The binder covered a two-part surface on proteasome assembly chaperone 3: an exposed strand edge and, beside it, a helical face bearing both hydrophobic and acidic side chains. All structures and binding outcomes here were computed, and none came from an assay.

Target sequence: MTDKLVDEILSLNDELFHLSILKYTNGYLVSVSEGKEPTLGSISLSLKQSNLVNTTIITPSLFSPMVPQLVSELASESSNGIGISSVYLTKDLKPDTVISIIETIKSHLKKL

Starting minibinder, 63 residues: SELARRRRERREEFAREYAVRRLRLDGDEDPAAAASGVTVTLVADNQYAVTLGDRSFTLIFID

A model of the two together, with the target as the first chain:
Amino acid sequence: MTDKLVDEILSLNDELFHLSILKYTNGYLVSVSEGKEPTLGSISLSLKQSNLVNTTIITPSLFSPMVPQLVSELASESSNGIGISSVYLTKDLKPDTVISIIETIKSHLKKL
Amino acid sequence: SELARRRRERREEFAREYAVRRLRLDGDEDPAAAASGVTVTLVADNQYAVTLGDRSFTLIFID
């Protein structure tokens, strides 16, 4: 039995992304991949220490680690727990695209 | 070393850019003005404390 909440293709600013969200009892695993295929990329982990304090681990990335960081933090805040992100990119994203991805993830997480 | 210093400079710059993007994503209409209240403090060789208003983030970079 799978706890996958989301598995979809996003079309944002003429670019395609695969979005996956898995729910765990204490957090979320969120995967964003450029293209239609789920591909592992830059990973970040965020831990909620209190309502006002998060700790985020940032791993090496070929491109800015900003997107994996934001995604893991959103996942952590939304679950009040552990957020893990994997973000596969072949280029840095435009700010508008980043915002669209994050807002889409927020929208999905609010339905839970 | 010079490599370590440049790495710390890039990480501090990243932390400040993160704070600005976080403020924009949270709907702050004047993120540049709010960013002047952001603090970034090196607390260990690979670790930064970032404050955004009453919130704080600890960023840990893994090489």
């Amino acid at each position: 039995m799978t706890d996958k909440l989301v598995d979809e293709i996003l079309s944002l600013n003429d670019e395609l992304f695969h979005l996956s969200i898995l729910k765990y009892t204490n957090g979320y695993l969120v995967s964003v991949s450029e293209g239609k295929e789920p591909t592992l990329g830059s990973i970040s982990l965020s831990l909620k220490q209190s309502n006002l304090v998060n700790t985020t681990i940032i791993t090496p990335s070929l491109f800015s680690p900003m997107v994996p960081q934001l995604v893991s933090e959103l996942a952590s805040e939304s679950s009040n727990g552990i957020g893990i992100s994997s973000v596969y990119l072949t280029k840095d994203l435009k700010p508008d695209t980043v915002i669209s991805i994050i807002e889409t993830i927020k929208s999905h997480l609010k339905k839970l | 070393s010079e490599l370590a210093r440049r790495r710390r400079e890039r990480r501090e710059e990243f932390a400040r850019e993160y704070a600005v993007r976080r403020l924009r994503l949270d709907g702050d209409e004047d993120p540049a003005a709010a960013a002047s209240g952001v603090t970034v403090t090196l607390v260990a060789d690979n670790q930064y404390a970032v404050t955004l208003g009453d919130r704080s983030f600890t960023l840990i970079f893994i090489d």

The binder's third strand paired with the target's strand edge, while its first helix lay across the helical face. Each trial was compared with the reference, the best design up to that point, beginning with the starting sequence.

## Trial 1: Arg22 and Phe61

Asparagine went in place of the binder's Arg22, a helix residue salt-bridged to target Glu73 and Glu77, and glycine in place of Phe61, a strand residue resting on target Ile58. This variant was predicted to bind worse. No reliable pose emerged. Losing the charge pairs, losing the ring and loosening the strand could each have contributed.

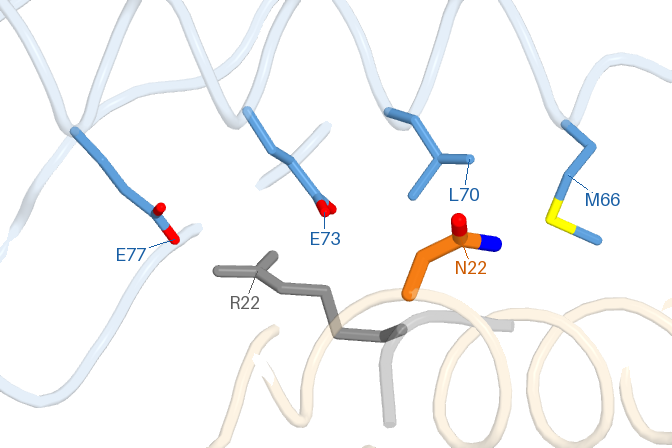
Asparagine (orange) in place of Arg22 (gray), overlaid on the reference pose, with target Met66, Leu70, Glu73 and Glu77 in blue. Only one of the repeated predictions is pictured each time, with dashes for its possible hydrogen bonds; a bond that most other predictions lack is treated as absent in the text.

## Trial 2: Phe61 and Asp63

The binder received valine in place of Phe61, over target Ile58, and methionine in place of the terminal Asp63, which grazed target Pro60. Together they reduced predicted binding, and the variant could not be placed with confidence. A smaller side chain at 61 may have covered Ile58 less well, though neither substitution was tested alone.

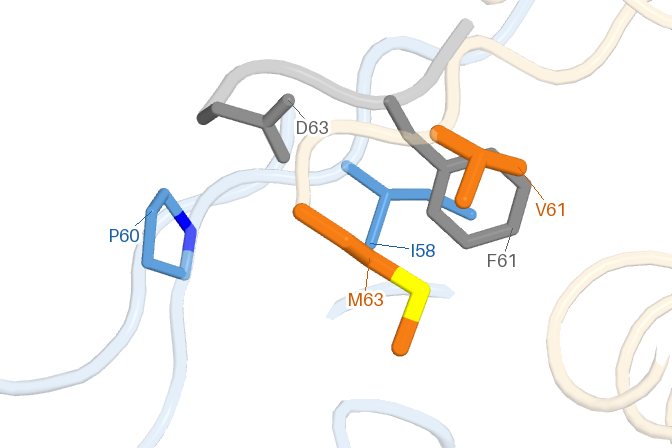
Valine in place of Phe61 and methionine in place of Asp63, overlaid on the reference pose near target Ile58 and Pro60.

## Trial 3: Tyr18 and Ile60

On the binder's helix, glutamine went in place of Tyr18, which touched target Met66, Gln69 and Leu70 and hydrogen-bonded to Glu73. On its strand, tyrosine went in place of Ile60, which lay against target Thr55 and Ile57. Predicted affinity diminished relative to the reference, and the pose was uncertain. Glutamine may have lacked the ring's packing surface, or tyrosine may have fitted the strand poorly.

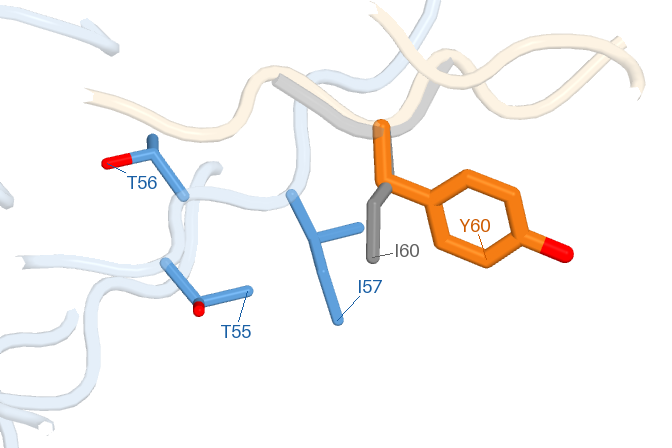
Tyrosine in place of Ile60, with target Thr55, Thr56 and Ile57.

## Trial 4: Phe57

Tyrosine went in place of Phe57, a binder strand residue lying against target Asn54 and Glu73. The modelled hold on the target was neither tighter nor looser. The ring kept both partners, and binder Asp54 gained a contact with target Leu52. The added hydroxyl apparently offered little.

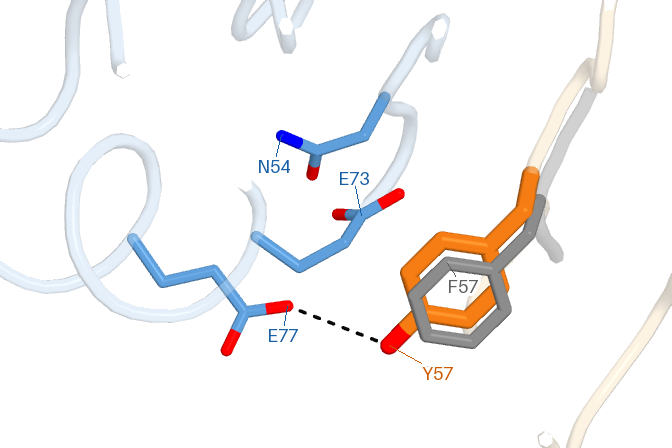
Tyrosine in place of Phe57, with target Asn54, Glu73 and Glu77.

## Trial 5: Asp63

Isoleucine went in place of the binder's last residue, Asp63, which only brushed target Pro60. With this substitution, computed affinity held steady. Isoleucine was just as marginal a contact, although binder Asp54 and Arg55 now met target Leu52. The terminus probably lay too far out for a hydrophobic side chain to help.

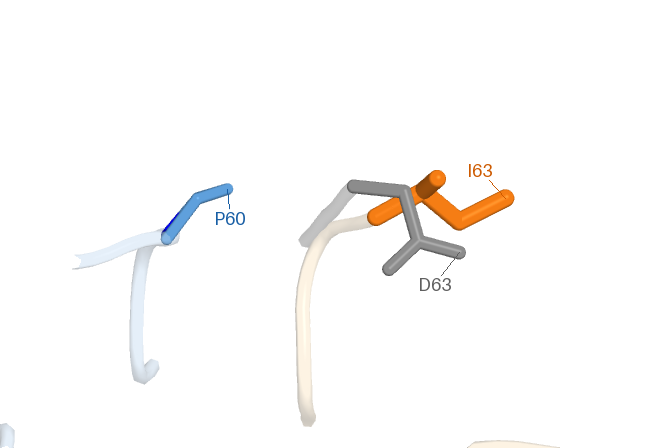
Isoleucine in place of Asp63, with target Pro60.

## Trial 6: Gln47

Glutamate went in place of Gln47, on the binder's second strand and without a stable target contact. In silico, this looked like a wash. Glutamate found no partner either, so the new charge was presumably too remote to matter.

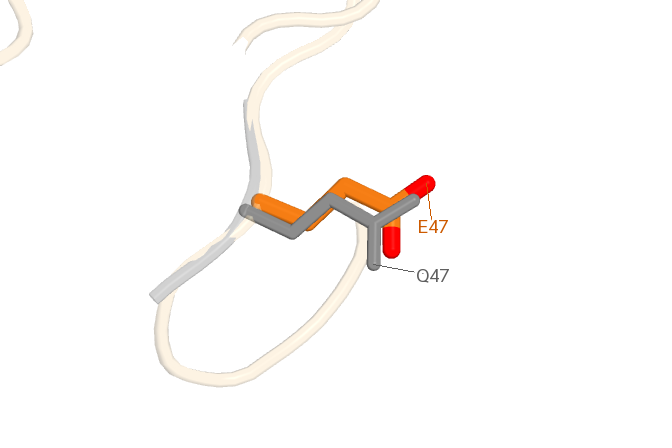
Glutamate in place of Gln47, with no target residue near enough to draw.

## Trial 7: Phe57 and Phe61

The binder's strand took tryptophan in place of Phe57, beside target Asn54 and Glu73, and tyrosine in place of Phe61, on target Ile58. The variant was predicted to bind no differently. Tryptophan hydrogen-bonded to target Glu73, while tyrosine kept Ile58 and bonded to Gln69. Binder Phe14, however, gained target Ser64 and lost Ile58, Met66 and Gln69. Lost packing may have cancelled the new hydrogen bonds.

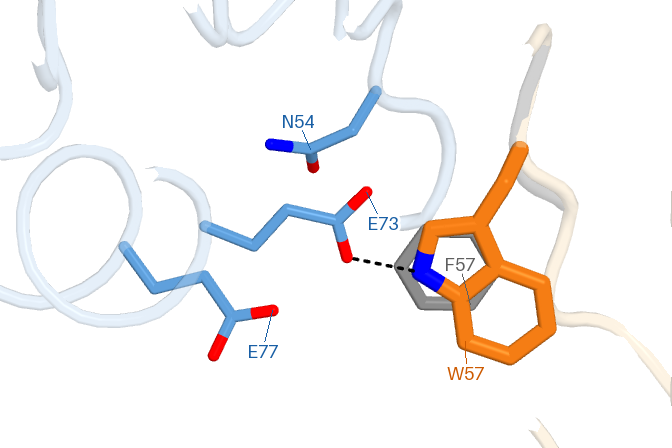
Tryptophan in place of Phe57, with target Asn54, Glu73 and Glu77.

## Trial 8: Leu25

Lysine went in place of Leu25, a binder helix residue nestled among target Leu70, Ile99 and Ile102. The substitution reduced predicted binding and left no dependable pose. The likely cost was burying a charge in a hydrophobic patch, where little could replace the water it shed.

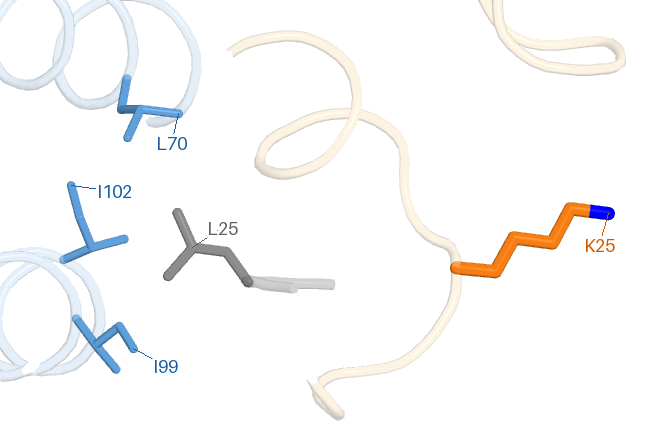
Lysine in place of Leu25, overlaid on the reference pose with target Leu70, Ile99 and Ile102.

## Trial 9: Ser56

Leucine went in place of Ser56, a binder strand residue that made backbone hydrogen bonds with target Leu52 and Asn54. Predicted affinity improved greatly, and this variant replaced the starting design as the reference. Leucine preserved those bonds and added side-chain packing against target Val53, while binder Asp54 met target Leu52.

That Asp54 contact had also appeared in trials 4 and 5 without benefit, so Val53 was the likelier explanation. Covering a hydrophobic neighbour buries nonpolar surface and can shelter the bonds between strands from water.

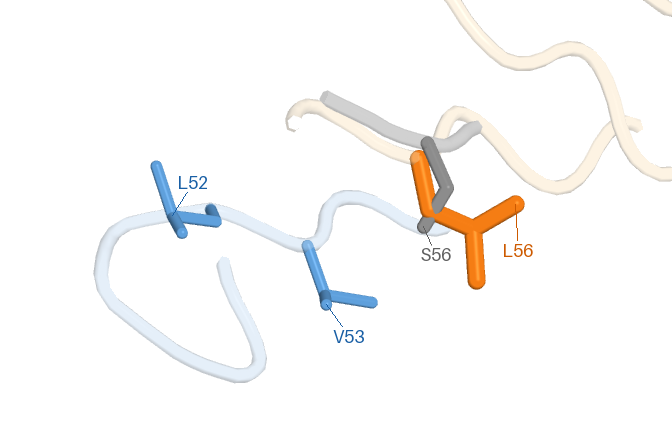
Leucine in place of Ser56, with target Leu52 and Val53.

## Trial 10: Phe14

Alanine went in place of Phe14, whose ring reached from the binder's helix to target Ile58, Pro65, Met66 and Gln69. The predicted hold was far looser, with no trustworthy pose. A methyl group probably could not fill the space where the target's strand and helix met.

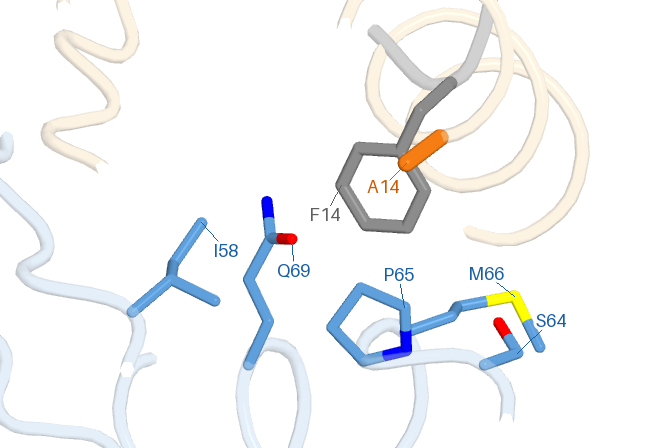
Alanine in place of Phe14, with target Ile58, Ser64, Pro65, Met66 and Gln69.

## Trial 11: Phe14 again

Methionine went in place of the binder's Phe14, at the same junction of target Ile58, Pro65, Met66 and Gln69. With it introduced, computed affinity fell sharply. Methionine retained Pro65 and Met66 but missed Ile58 and Gln69. Taken with alanine, this suggested that the site needed the ring's breadth as well as its hydrophobicity.

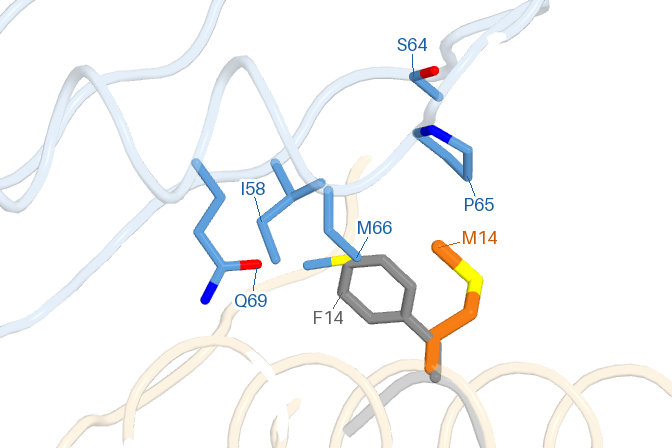
Methionine in place of Phe14, with target Ile58, Ser64, Pro65, Met66 and Gln69.

## Trial 12: Phe57 and Leu59

The binder's strand took histidine in place of Phe57, which touched target Asn54 and Glu73, and isoleucine in place of Leu59, which touched target Ile58. In silico, the pair looked like an upgrade, and both joined Leu56 in the reference. Histidine hydrogen-bonded to target Glu73, and isoleucine reached Gln69 as well as Ile58. A compact polar ring may have suited the acidic neighbour, and beta-branched residues favor strands, but the credit could not be divided.

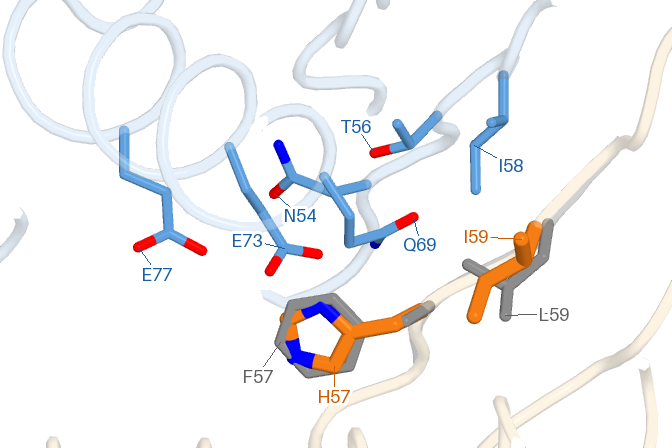
Histidine in place of Phe57 and isoleucine in place of Leu59, with target Asn54, Ile58, Gln69 and Glu73.

## Trial 13: Phe14 and His57

Arginine went in place of binder Phe14, which spanned target Ile58, Pro65, Met66 and Gln69, and tyrosine in place of binder His57, which bonded to target Glu73. The variant was predicted to bind worse.

The pose shifted. Arginine bonded to the backbone of target Ser61 and Leu62, and tyrosine lay on target Thr55, Ile57 and Gln69. Binder Glu17 and Tyr18 both left target Met66, with Tyr18 finding other partners. Earlier trials made the loss of Phe14 the likelier cause, though it was not isolated here.

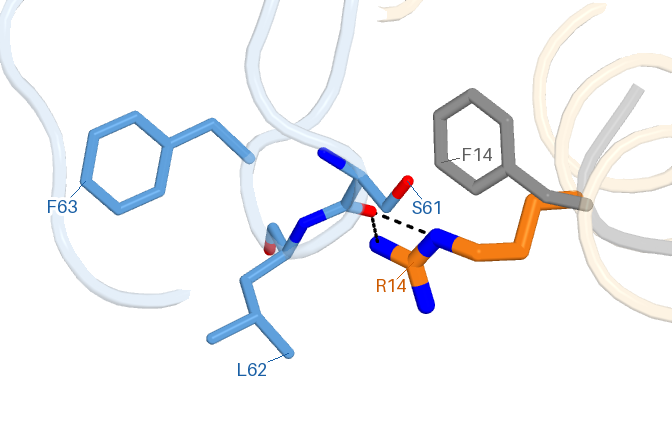
Arginine in place of Phe14, with the reference binder overlaid on the new pose near target Ser61, Leu62 and Phe63.

## Trial 14: Asp54

Glutamate went in place of Asp54, a binder loop residue leaning on target Leu52. This did not appreciably alter predicted binding. Glutamate scarcely reached Leu52, again suggesting that the contact mattered little.

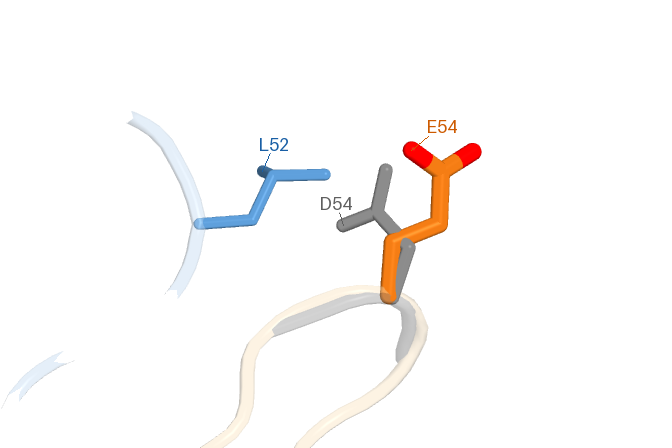
Glutamate in place of Asp54, with target Leu52.

## Trial 15: Arg22

Histidine went in place of the binder's Arg22, the salt-bridge partner of target Glu73 and Glu77. Predicted affinity was greatly diminished, and no convincing pose remained. Shorter and mostly uncharged, histidine probably could not engage the acidic pair, a limitation shared by asparagine in trial 1.

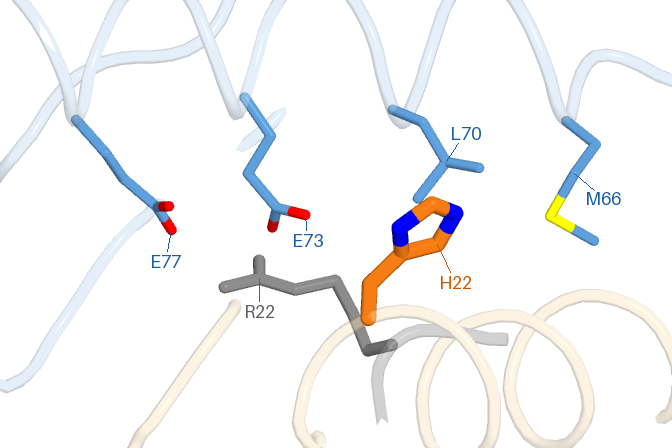
Histidine in place of Arg22, overlaid on the reference pose with target Met66, Leu70, Glu73 and Glu77.

## Trial 16: Ile60

Asparagine went in place of binder Ile60, whose side chain covered target Thr55 and Ile57 while its backbone bonded to Thr56 and Ile58. The modelled hold became far looser. The strand pairing slipped by one residue: the backbone at 60 now bonded to target Thr55 and Ile57, and binder Leu56 paired with target Asn51 and Val53. Asparagine added hydrogen bonds to target Asn54 and Thr56, but these apparently could not replace hydrophobic packing that helped set the register.

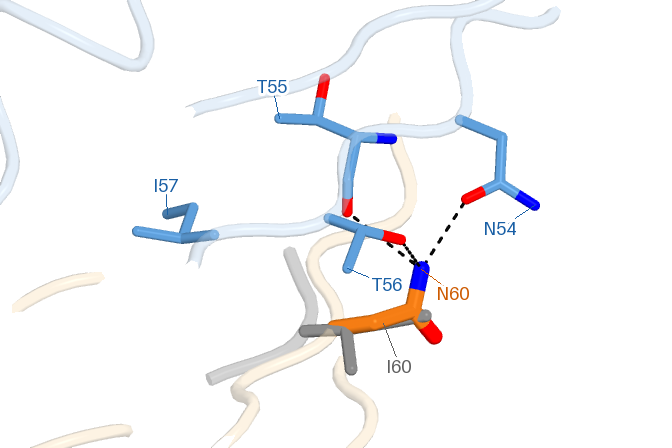
Asparagine in place of Ile60, with target Asn54, Thr55, Thr56 and Ile57.

## Trial 17: Arg21

Tyrosine went in place of Arg21, a binder helix residue touching target Met66 and Pro95. With it introduced, predicted affinity rose, and the substitution was kept. The ring retained both partners and added target Leu70, Val98 and Ile99. Nearby, binder Arg24 gained a salt bridge to target Asp96 and contact with Ile99, and binder Leu25 reached target Glu103. This largely nonpolar site probably suited an aromatic ring better than a flexible, charged chain.

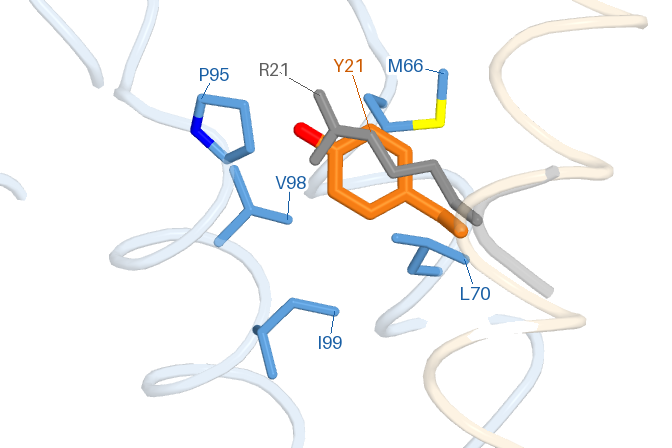
Tyrosine in place of Arg21, with target Met66, Leu70, Pro95, Val98 and Ile99.

## What the predictions favored

The best design carried Tyr21, Leu56, His57 and Ile59, and was predicted to bind far better than the start, with a confidently modelled interface.

Final sequence: SELARRRRERREEFAREYAVYRLRLDGDEDPAAAASGVTVTLVADNQYAVTLGDRLHTIIFID

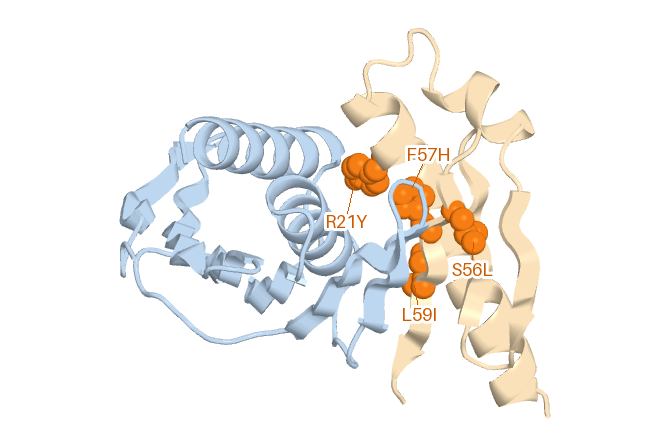
The final complex, with the target pale blue, the binder pale orange and the side chains that differ from the start as orange spheres.

On the binder's helix, the predictions favored phenylalanine at 14, tyrosine at 21 and leucine at 25 over the target's hydrophobic surface, and a long, positive arginine at 22 facing target Glu73 and Glu77. Binder Tyr18 made broad contacts, but was never changed alone.

On the binder's strand, they favored backbone pairing supported by hydrophobic side chains, especially leucine at 56 and isoleucine at 60. Histidine at 57 and isoleucine at 59 were favored as a pair, while the case for a ring at 61 rested only on combined substitutions. Positions 47, 54 and 63 tolerated the single changes tried.

The predictions argued against giving up the ring at 14, removing the charge at 22, adding a charge at 25 or placing a polar side chain at 60, even one that offered extra hydrogen bonds.